Swapping side chains on a minibinder for dihydrofolate reductase

The target was dihydrofolate reductase from Lapidilactobacillus: MREFRKDVAQMTIAFVWAESIGGVIGRDGQLPWRIPADLKHFKELTWQKTIILGHRTWQSFPKQQPLPQRQHWILTHQPASAFPAAVKVYHDANSIRQAVIQAPETDFYVIGGVSLFELFEDLVTDLYCTKIDHVYVGDVVMPPLAWQQFDLQSEQVLPATEKTPTITFEHWQRRN

The starting design was this 80-residue minibinder: QFDEAEVDELFEDLMALEDFATTARSSRDRRRLKREVRRLIARVRRARREAAREGDEFSVELLDKLLFDVEQLLDDVENQ

In silico complex, binder last:
């Protein structure tokens, strides 16, 4: 298994997610919030990148269509014929994990759900976490991460508005 | 040239209409709500056409998400 090295290979395996107080990331297959700044942040991070997602996350996309300017790798039990031709479909966890390992020059952005975060937890190099300073009711929480293995690289605080709570965009990078 | 700040304004207008939807009880308020939601849909569609004409795919994606949400709001309001 090739270890990440920034000065030799610039491979990135990133997690991108937003969580509210208590680690909540979802409710009934959707986000419990609408925060335009976080939507923009997600799109900026993933623009022209390869995103890795599960079937339920795919179902949350408007009209279940690919997002523009991304490559889509989806882990699903559904047949590939159920997806647009541009989507790359994997049917089991080992196959998508091996495909990522064998593409060290590609940057991958894992966007959920829980099973995908768990599948790549030992390989992830970068954490892009939006911390939402509000309590939302939800039925899905972010799985435990080995935060002690990562260093905070940057953070940006967006103060609350009338319609949105204070949010913080955090970037953490795994220590070598 | 298309101004990305317009997208922010349109999202804020949607959120304001969603708040209004939680308190709109009278037939007059509900008619006003429906009218304003339809106006917002038209504004979002116009913004989307302008962004698309300029090749601003990033803004088009944001506006497609916004349009989906505003259309869902109209659907919810019309089914009350």
């Amino acid at each position: 298994m090739r270890e990440f090295r920034k000065d030799v290979a610039q491979m990135t395996i990133a997690f991108v997610w937003a969580e509210s107080i208590g680690g909540v990331i979802g409710r009934d297959g959707q986000l419990p919030w609408r925060i335009p700044a976080d939507l923009k942040h997600f799109k900026e991070l993933t623009w022209q990148k390869t995103i890795i997602l599960g079937h339920r996350t795919w179902q949350s996309f408007p009209k279940q269509q690919p997002l523009p300017q991304r490559q889509h790798w989806i882990l699903t039990h559904q047949p590939a014929s159920a997806f647009p031709a541009a989507v790359k479909v994997y049917h089991d966890a080992n196959s998508i994990r091996q495909a990522v390992i064998q593409a060290p020059e590609t940057d991958f952005y894992v966007i959920g759900g829980v099973s995908l975060f768990e599948l790549f937890e030992d390989l992830v190099t970068d954490l892009y976490c939006t911390k939402i300073d509000h309590v939302y009711v939800g039925d899905v929480v972010m799985p435990p991460l080995a935060w002690q293995q990562f260093d905070l690289q940057s953070e940006q605080v967006l103060p609350a508005t009338e319609k949105t709570p204070t949010i913080t965009f955090e970037h953490w990078q795994r220590r070598n | 040239q298309f101004d990305e700040a317009e997208v922010d304004e349109l999202f804020e207008d949607l959120m304001a209409l969603e708040d209004f939807a939680t308190t709109a009880r009278s037939s007059r308020d509900r008619r006003r709500l429906k009218r304003e939601v339809r106006r917002l849909i038209a504004r979002v569609r116009r913004a989307r056409r302008e962004a698309a004409r300029e090749g601003d795919e990033f803004s088009v994606e944001l506006l497609d998400k916004l349009l989906f949400d505003v259309e869902q709001l109209l659907d919810d309001v019309e089914n009350q």

Every structure and every effect on binding described here was predicted by computer, and none was measured.

The first mutant carried the binder swaps E57→L, L62→E and F68→W, and was predicted to grip the target far less firmly than the starting design. On the binder's third helix, E57 had hydrogen-bonded to target Q69, L62 had rested against target L39, K40 and K43, and F68 against target P62. The mutant could not be placed reliably, so no single swap could be blamed.

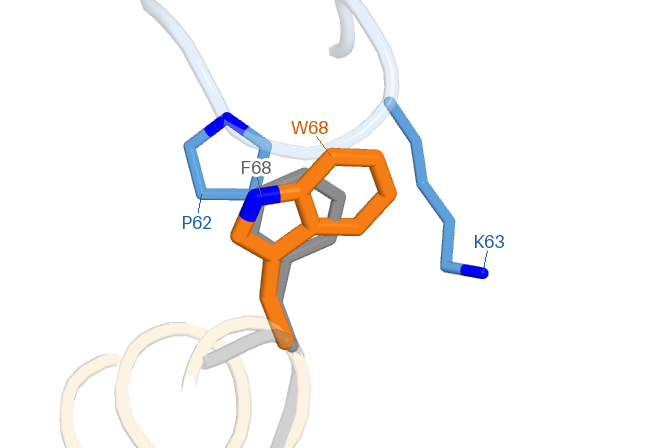
F68→W near target P62 and K63, overlaid on the earlier pose, with the old side chain gray, the new one orange and target residues blue. Each close-up shows one of several predicted models, with close polar atoms joined by dashes; the description keeps to bonds found in a majority of the models.

With E18→Y alone, predicted binding went down sharply. E18, on the binder's first helix, had formed a salt bridge with target R34, and the tyrosine version found no convincing fit. A neutral ring cannot replace that charge, which suggested that the acid mattered.

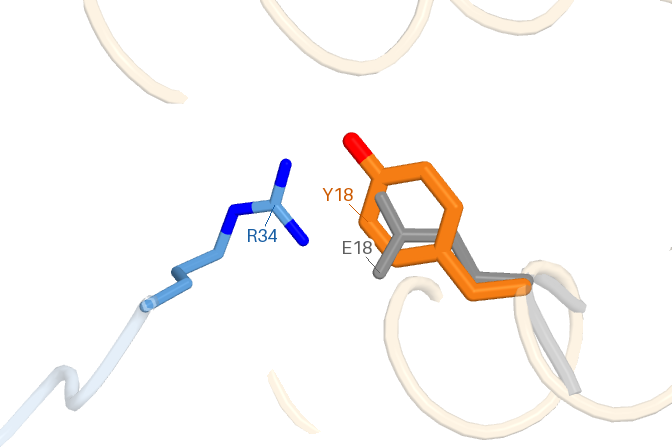
E18→Y beside target R34, overlaid on the earlier pose.

With E4→W, F58→L and E61→W, the modelled complex seemed more loosely bound. Binder E4 had only grazed target K40, but F58 had lain against target K43, E44 and W47, and E61 had paired with target K43 and R70. The new arrangement was uncertain, though losing either the ring at 58 or the acid at 61 could have hurt.

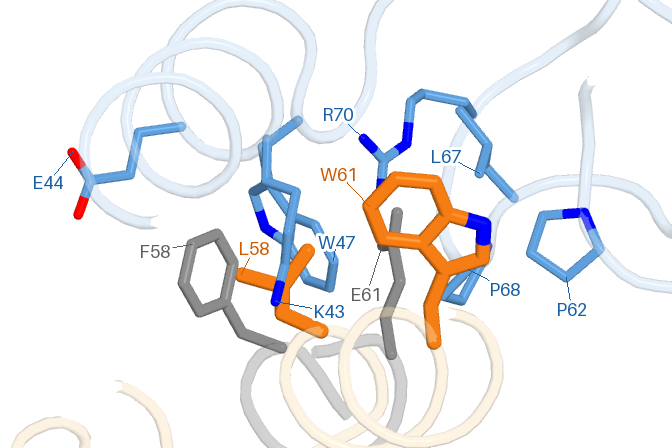
E61→W and F58→L among target K43, E44, W47, P68 and R70.

Against the target, F11→I, E61→K and D69→N made for a far worse predicted binder. Binder F11 had touched target R34 and P36, and D69 had formed a salt bridge with that same arginine. No dependable pose emerged, but a lysine facing target K43 and R70 plausibly turned attraction into repulsion.

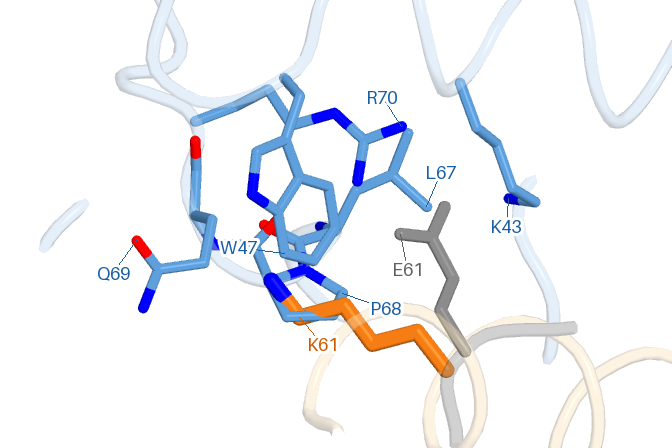
E61→K near target K43, P68 and R70, overlaid on the earlier pose.

So here was the deal with the F11→I, E18→K and E61→R mutant: it was predicted to bind far worse. Binder acids that had paired with target R34, K43 and R70 became bases. Repulsion was a likely cause, although the mutant's own contacts could not be trusted.

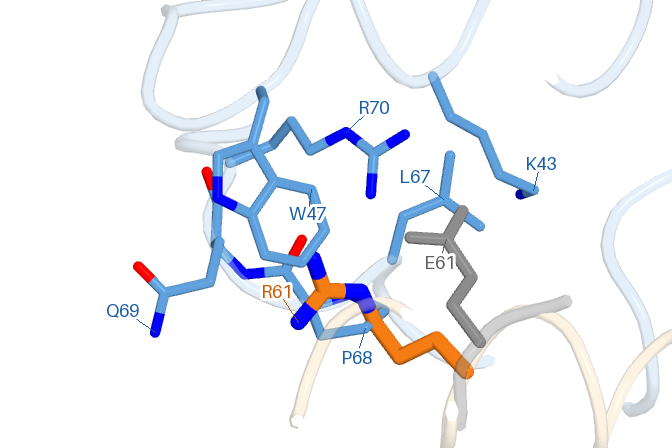
E61→R near target K43, P68 and R70, overlaid on the earlier pose.

F58→W yielded a binder expected to grip the target more firmly than the starting design, and it became the current lead. The tryptophan kept the contacts with target K43, E44 and W47 and added a backbone hydrogen bond with K43. That bond and the broader ring apparently outweighed binder E57 no longer nestling against target W47 and Q69.

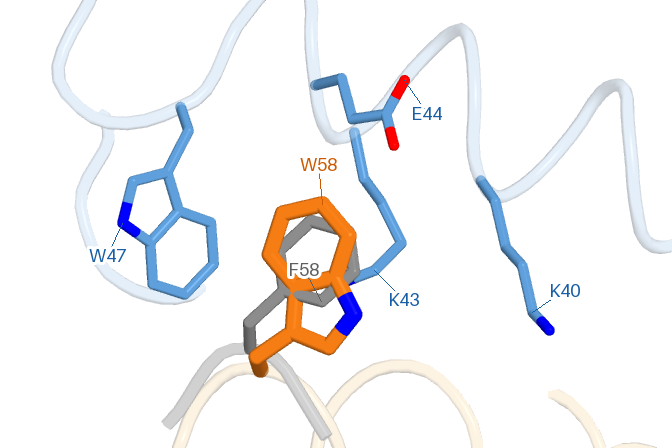
F58→W beside target K40, K43, E44 and W47.

When A16→D was added, predicted binding went up, and this swap was carried forward too. The alanine, on the binder's first helix, had made no lasting contact, whereas the aspartate formed a salt bridge with target K163. The gain most likely came from putting a charge on an idle position within reach of that lysine.

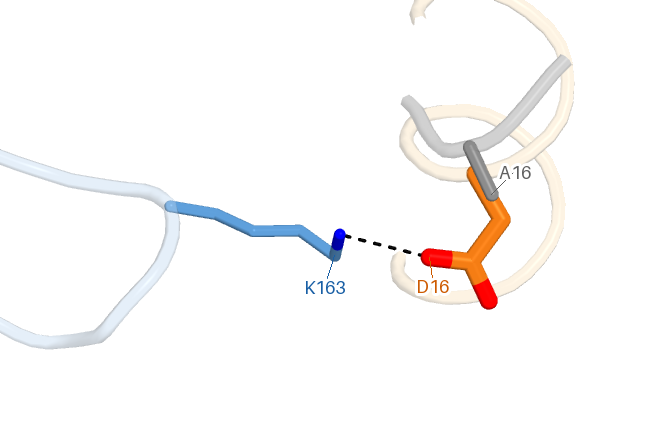
A16→D beside target K163.

With E18→Y, E61→R and D69→S, the computed complex seemed far more loosely bound than the current lead. Binder E18 and D69 had paired with target R34, and E61 with target K43 and R70. Stripping those acids probably explained the loss, but the mutant had no clear position on the target, and their shares could not be separated.

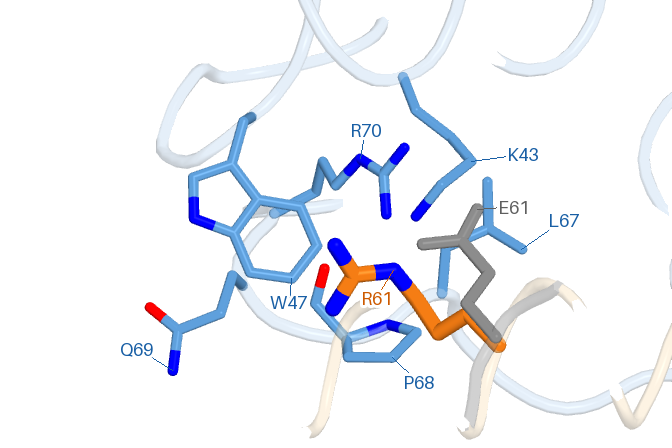
E61→R near target K43, L67, P68 and R70, overlaid on the earlier pose.

F11→D, L62→D and K65→Q made for a better predicted binder, and all three entered the current lead. Binder D11 kept the phenylalanine's contact with target P36 and added a salt bridge to target R34. D62 traded the leucine's packing against target L39, K40 and K43 for a salt bridge to K43. Q65 stayed against target P62 but left target L39.

Elsewhere, the salt bridges from binder D8 to target K40 and from binder E61 to target K43 disappeared. On balance, a more negative face seemed to suit this basic surface, though no swap was isolated. Recall that the first mutant also put an acid at 62, so its loss may have owed more to the other swaps, or to glutamate's extra length.

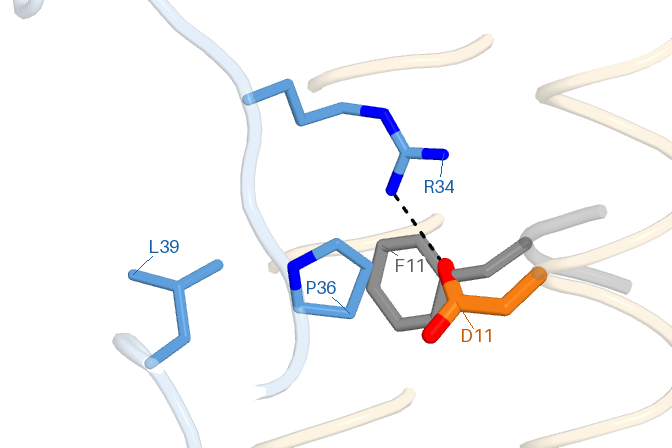
F11→D beside target R34, P36 and L39.

Here was the deal with L10→F, M15→L and Q72→R: the mutant was predicted to bind better, and it became the current lead. Binder position 10 had no lasting contact before or after, and R72 only brushed target Q30. At position 15, methionine had touched target P36 and K163, while leucine sat against K163 and T164.

Binder D11 also gained a salt bridge to target K40, and binder E18 and D19 settled against target R34 and K163, respectively. Perhaps the first helix was seated better, but the credit belonged to the swaps as a group.

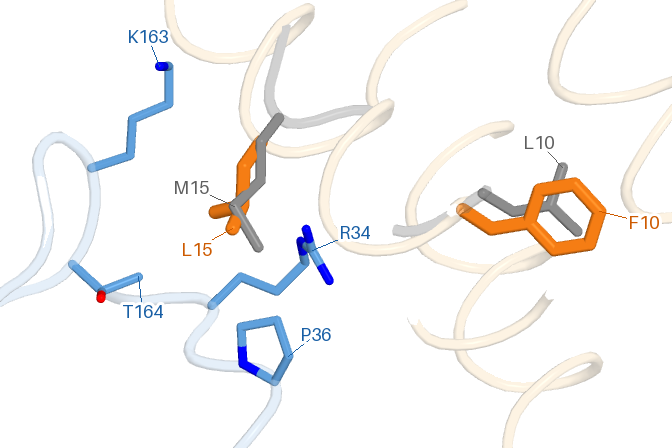
M15→L and L10→F with target R34, P36, K163 and T164.

E18→D, D19→E and Q65→K yielded a binder predicted to grip far less firmly than the current lead. These positions had met target R34, K163 and L39, respectively, and no reliable pose remained. The acids kept their charge, so reach may have mattered, since aspartate is a carbon shorter than glutamate. The lysine also restored a positive charge, although earlier leads had tolerated it.

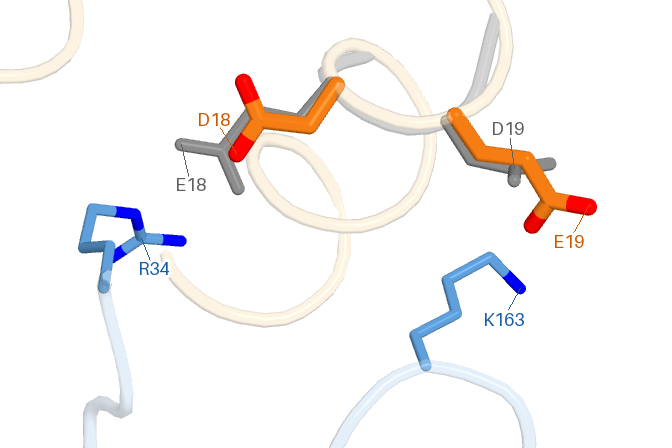
E18→D and D19→E near target R34 and K163, overlaid on the earlier pose.

What happened with R45→E, E50→Q and F68→H was that predicted binding stayed about where it was, so the current lead stood. Positions 45 and 50, on the binder's second helix, did not engage the target in either form. Histidine leaned on target P62 as phenylalanine had, suggesting that either ring could serve against the proline.

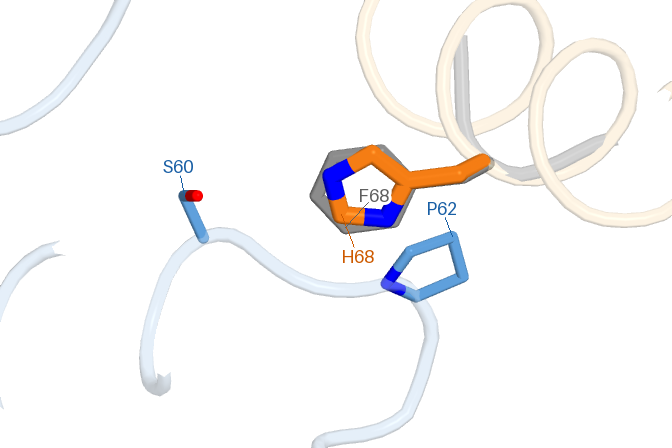
F68→H beside target S60 and P62.

With L14→F, Q65→H and R72→L, the modelled complex seemed more loosely bound. Binder position 14 still touched target R34, position 65 shifted from target L39 to P62, and position 72 lost its faint contact with target Q30.

Target R34 changed partners, gaining contact with binder L66 and a salt bridge with D69 while losing E18 altogether. Binder L15 also slipped off target T164. The bulkier ring at 14 may have nudged the arginine away from E18, though that swap was never tested alone.

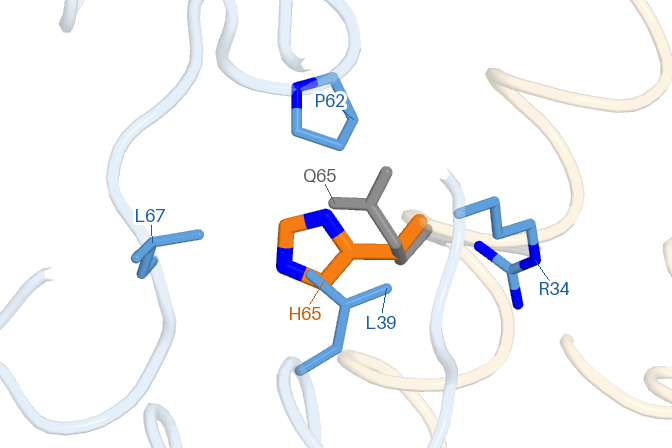
Q65→H among target R34, L39, P62 and L67.

D16→Q, W58→Y and R72→Y made for a far worse binder in the prediction. The swaps removed the acid paired with target K163, the tryptophan lying against target K43, E44 and W47, and the arginine skimming target Q30. The new contacts were unresolved, but D16 and W58 had each helped when introduced alone, which made their removal the likeliest cause.

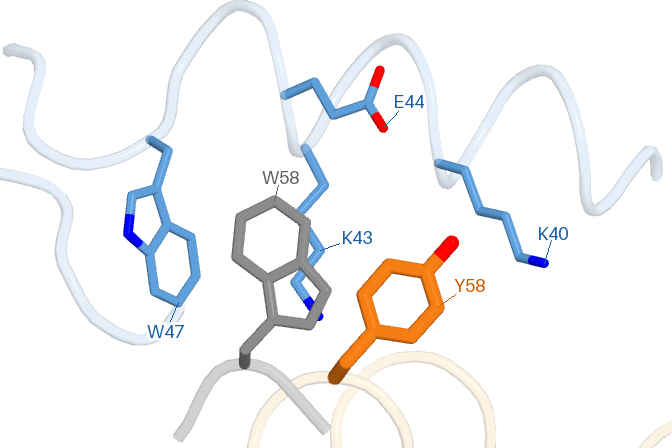
W58→Y beside target K40, K43, E44 and W47.

And the deal with D16→R, D19→E and D62→Y was that the mutant was expected to bind far worse. Neither R16 nor E19 on the binder held on to target K163. Y62 gave up the salt bridge to target K43, instead hydrogen-bonding to target R34 and lying against P36, L39 and K40.

Binder D11 lost target P36 and K40, and L15 lost target T164. Binder E61, F68 and D69 picked up contacts with target L67, Q30 and R34, respectively, but these apparently could not make up for the broken charge pairs.

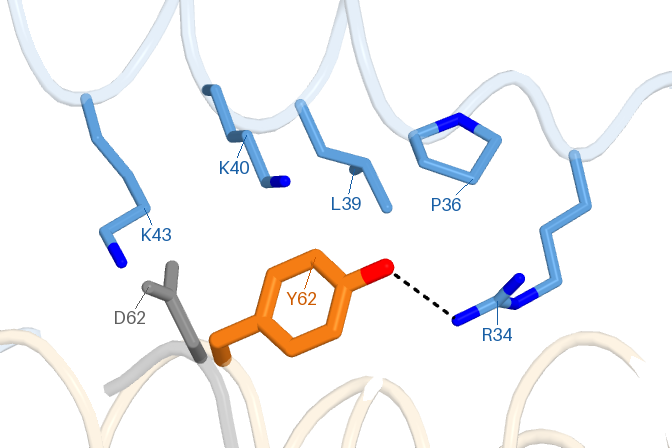
D62→Y among target R34, P36, L39, K40 and K43.

The best design overall carried L10→F, F11→D, M15→L, A16→D, F58→W, L62→D, K65→Q and Q72→R. It was predicted to bind far better than the start, with a confidently modelled interface.

Its sequence was: QFDEAEVDEFDEDLLDLEDFATTARSSRDRRRLKREVRRLIARVRRARREAAREGDEWSVEDLDQLLFDVERLLDDVENQ

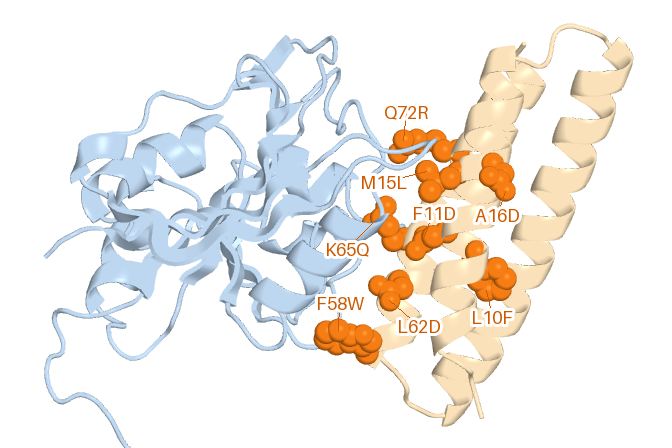
The whole final complex, with the target pale blue, the binder pale orange and the side chains that differ from the start as orange spheres.

So what did this target want? The predictions favored an acidic face across the binder's first and third helices. On the first, that meant D11 pairing with target R34 and K40, D16 with target K163, and E18 with target R34. On the third, it meant E61 pairing with target R70 and D62 with target K43. Single swaps supported the acids at 16 and 18, while evidence for the rest came from combinations.

Alongside those charges, the predictions favored tryptophan at binder position 58, against target K43, E44 and W47. The best design also had leucine at 14 against target R34, leucine at 15 against target K163 and T164, a neutral glutamine at 65 beside target L39, and a ring at 68 on target P62, where histidine seemed to do about as well as phenylalanine.

The mutants to avoid, by these predictions, were those that put bases at binder positions 16, 18 or 61, replaced the paired acids with aromatic rings, or shrank the side chain at 58. Even exchanging aspartate and glutamate at 18 and 19 called for caution, since an acid probably needed the reach to meet its partner as well as the charge.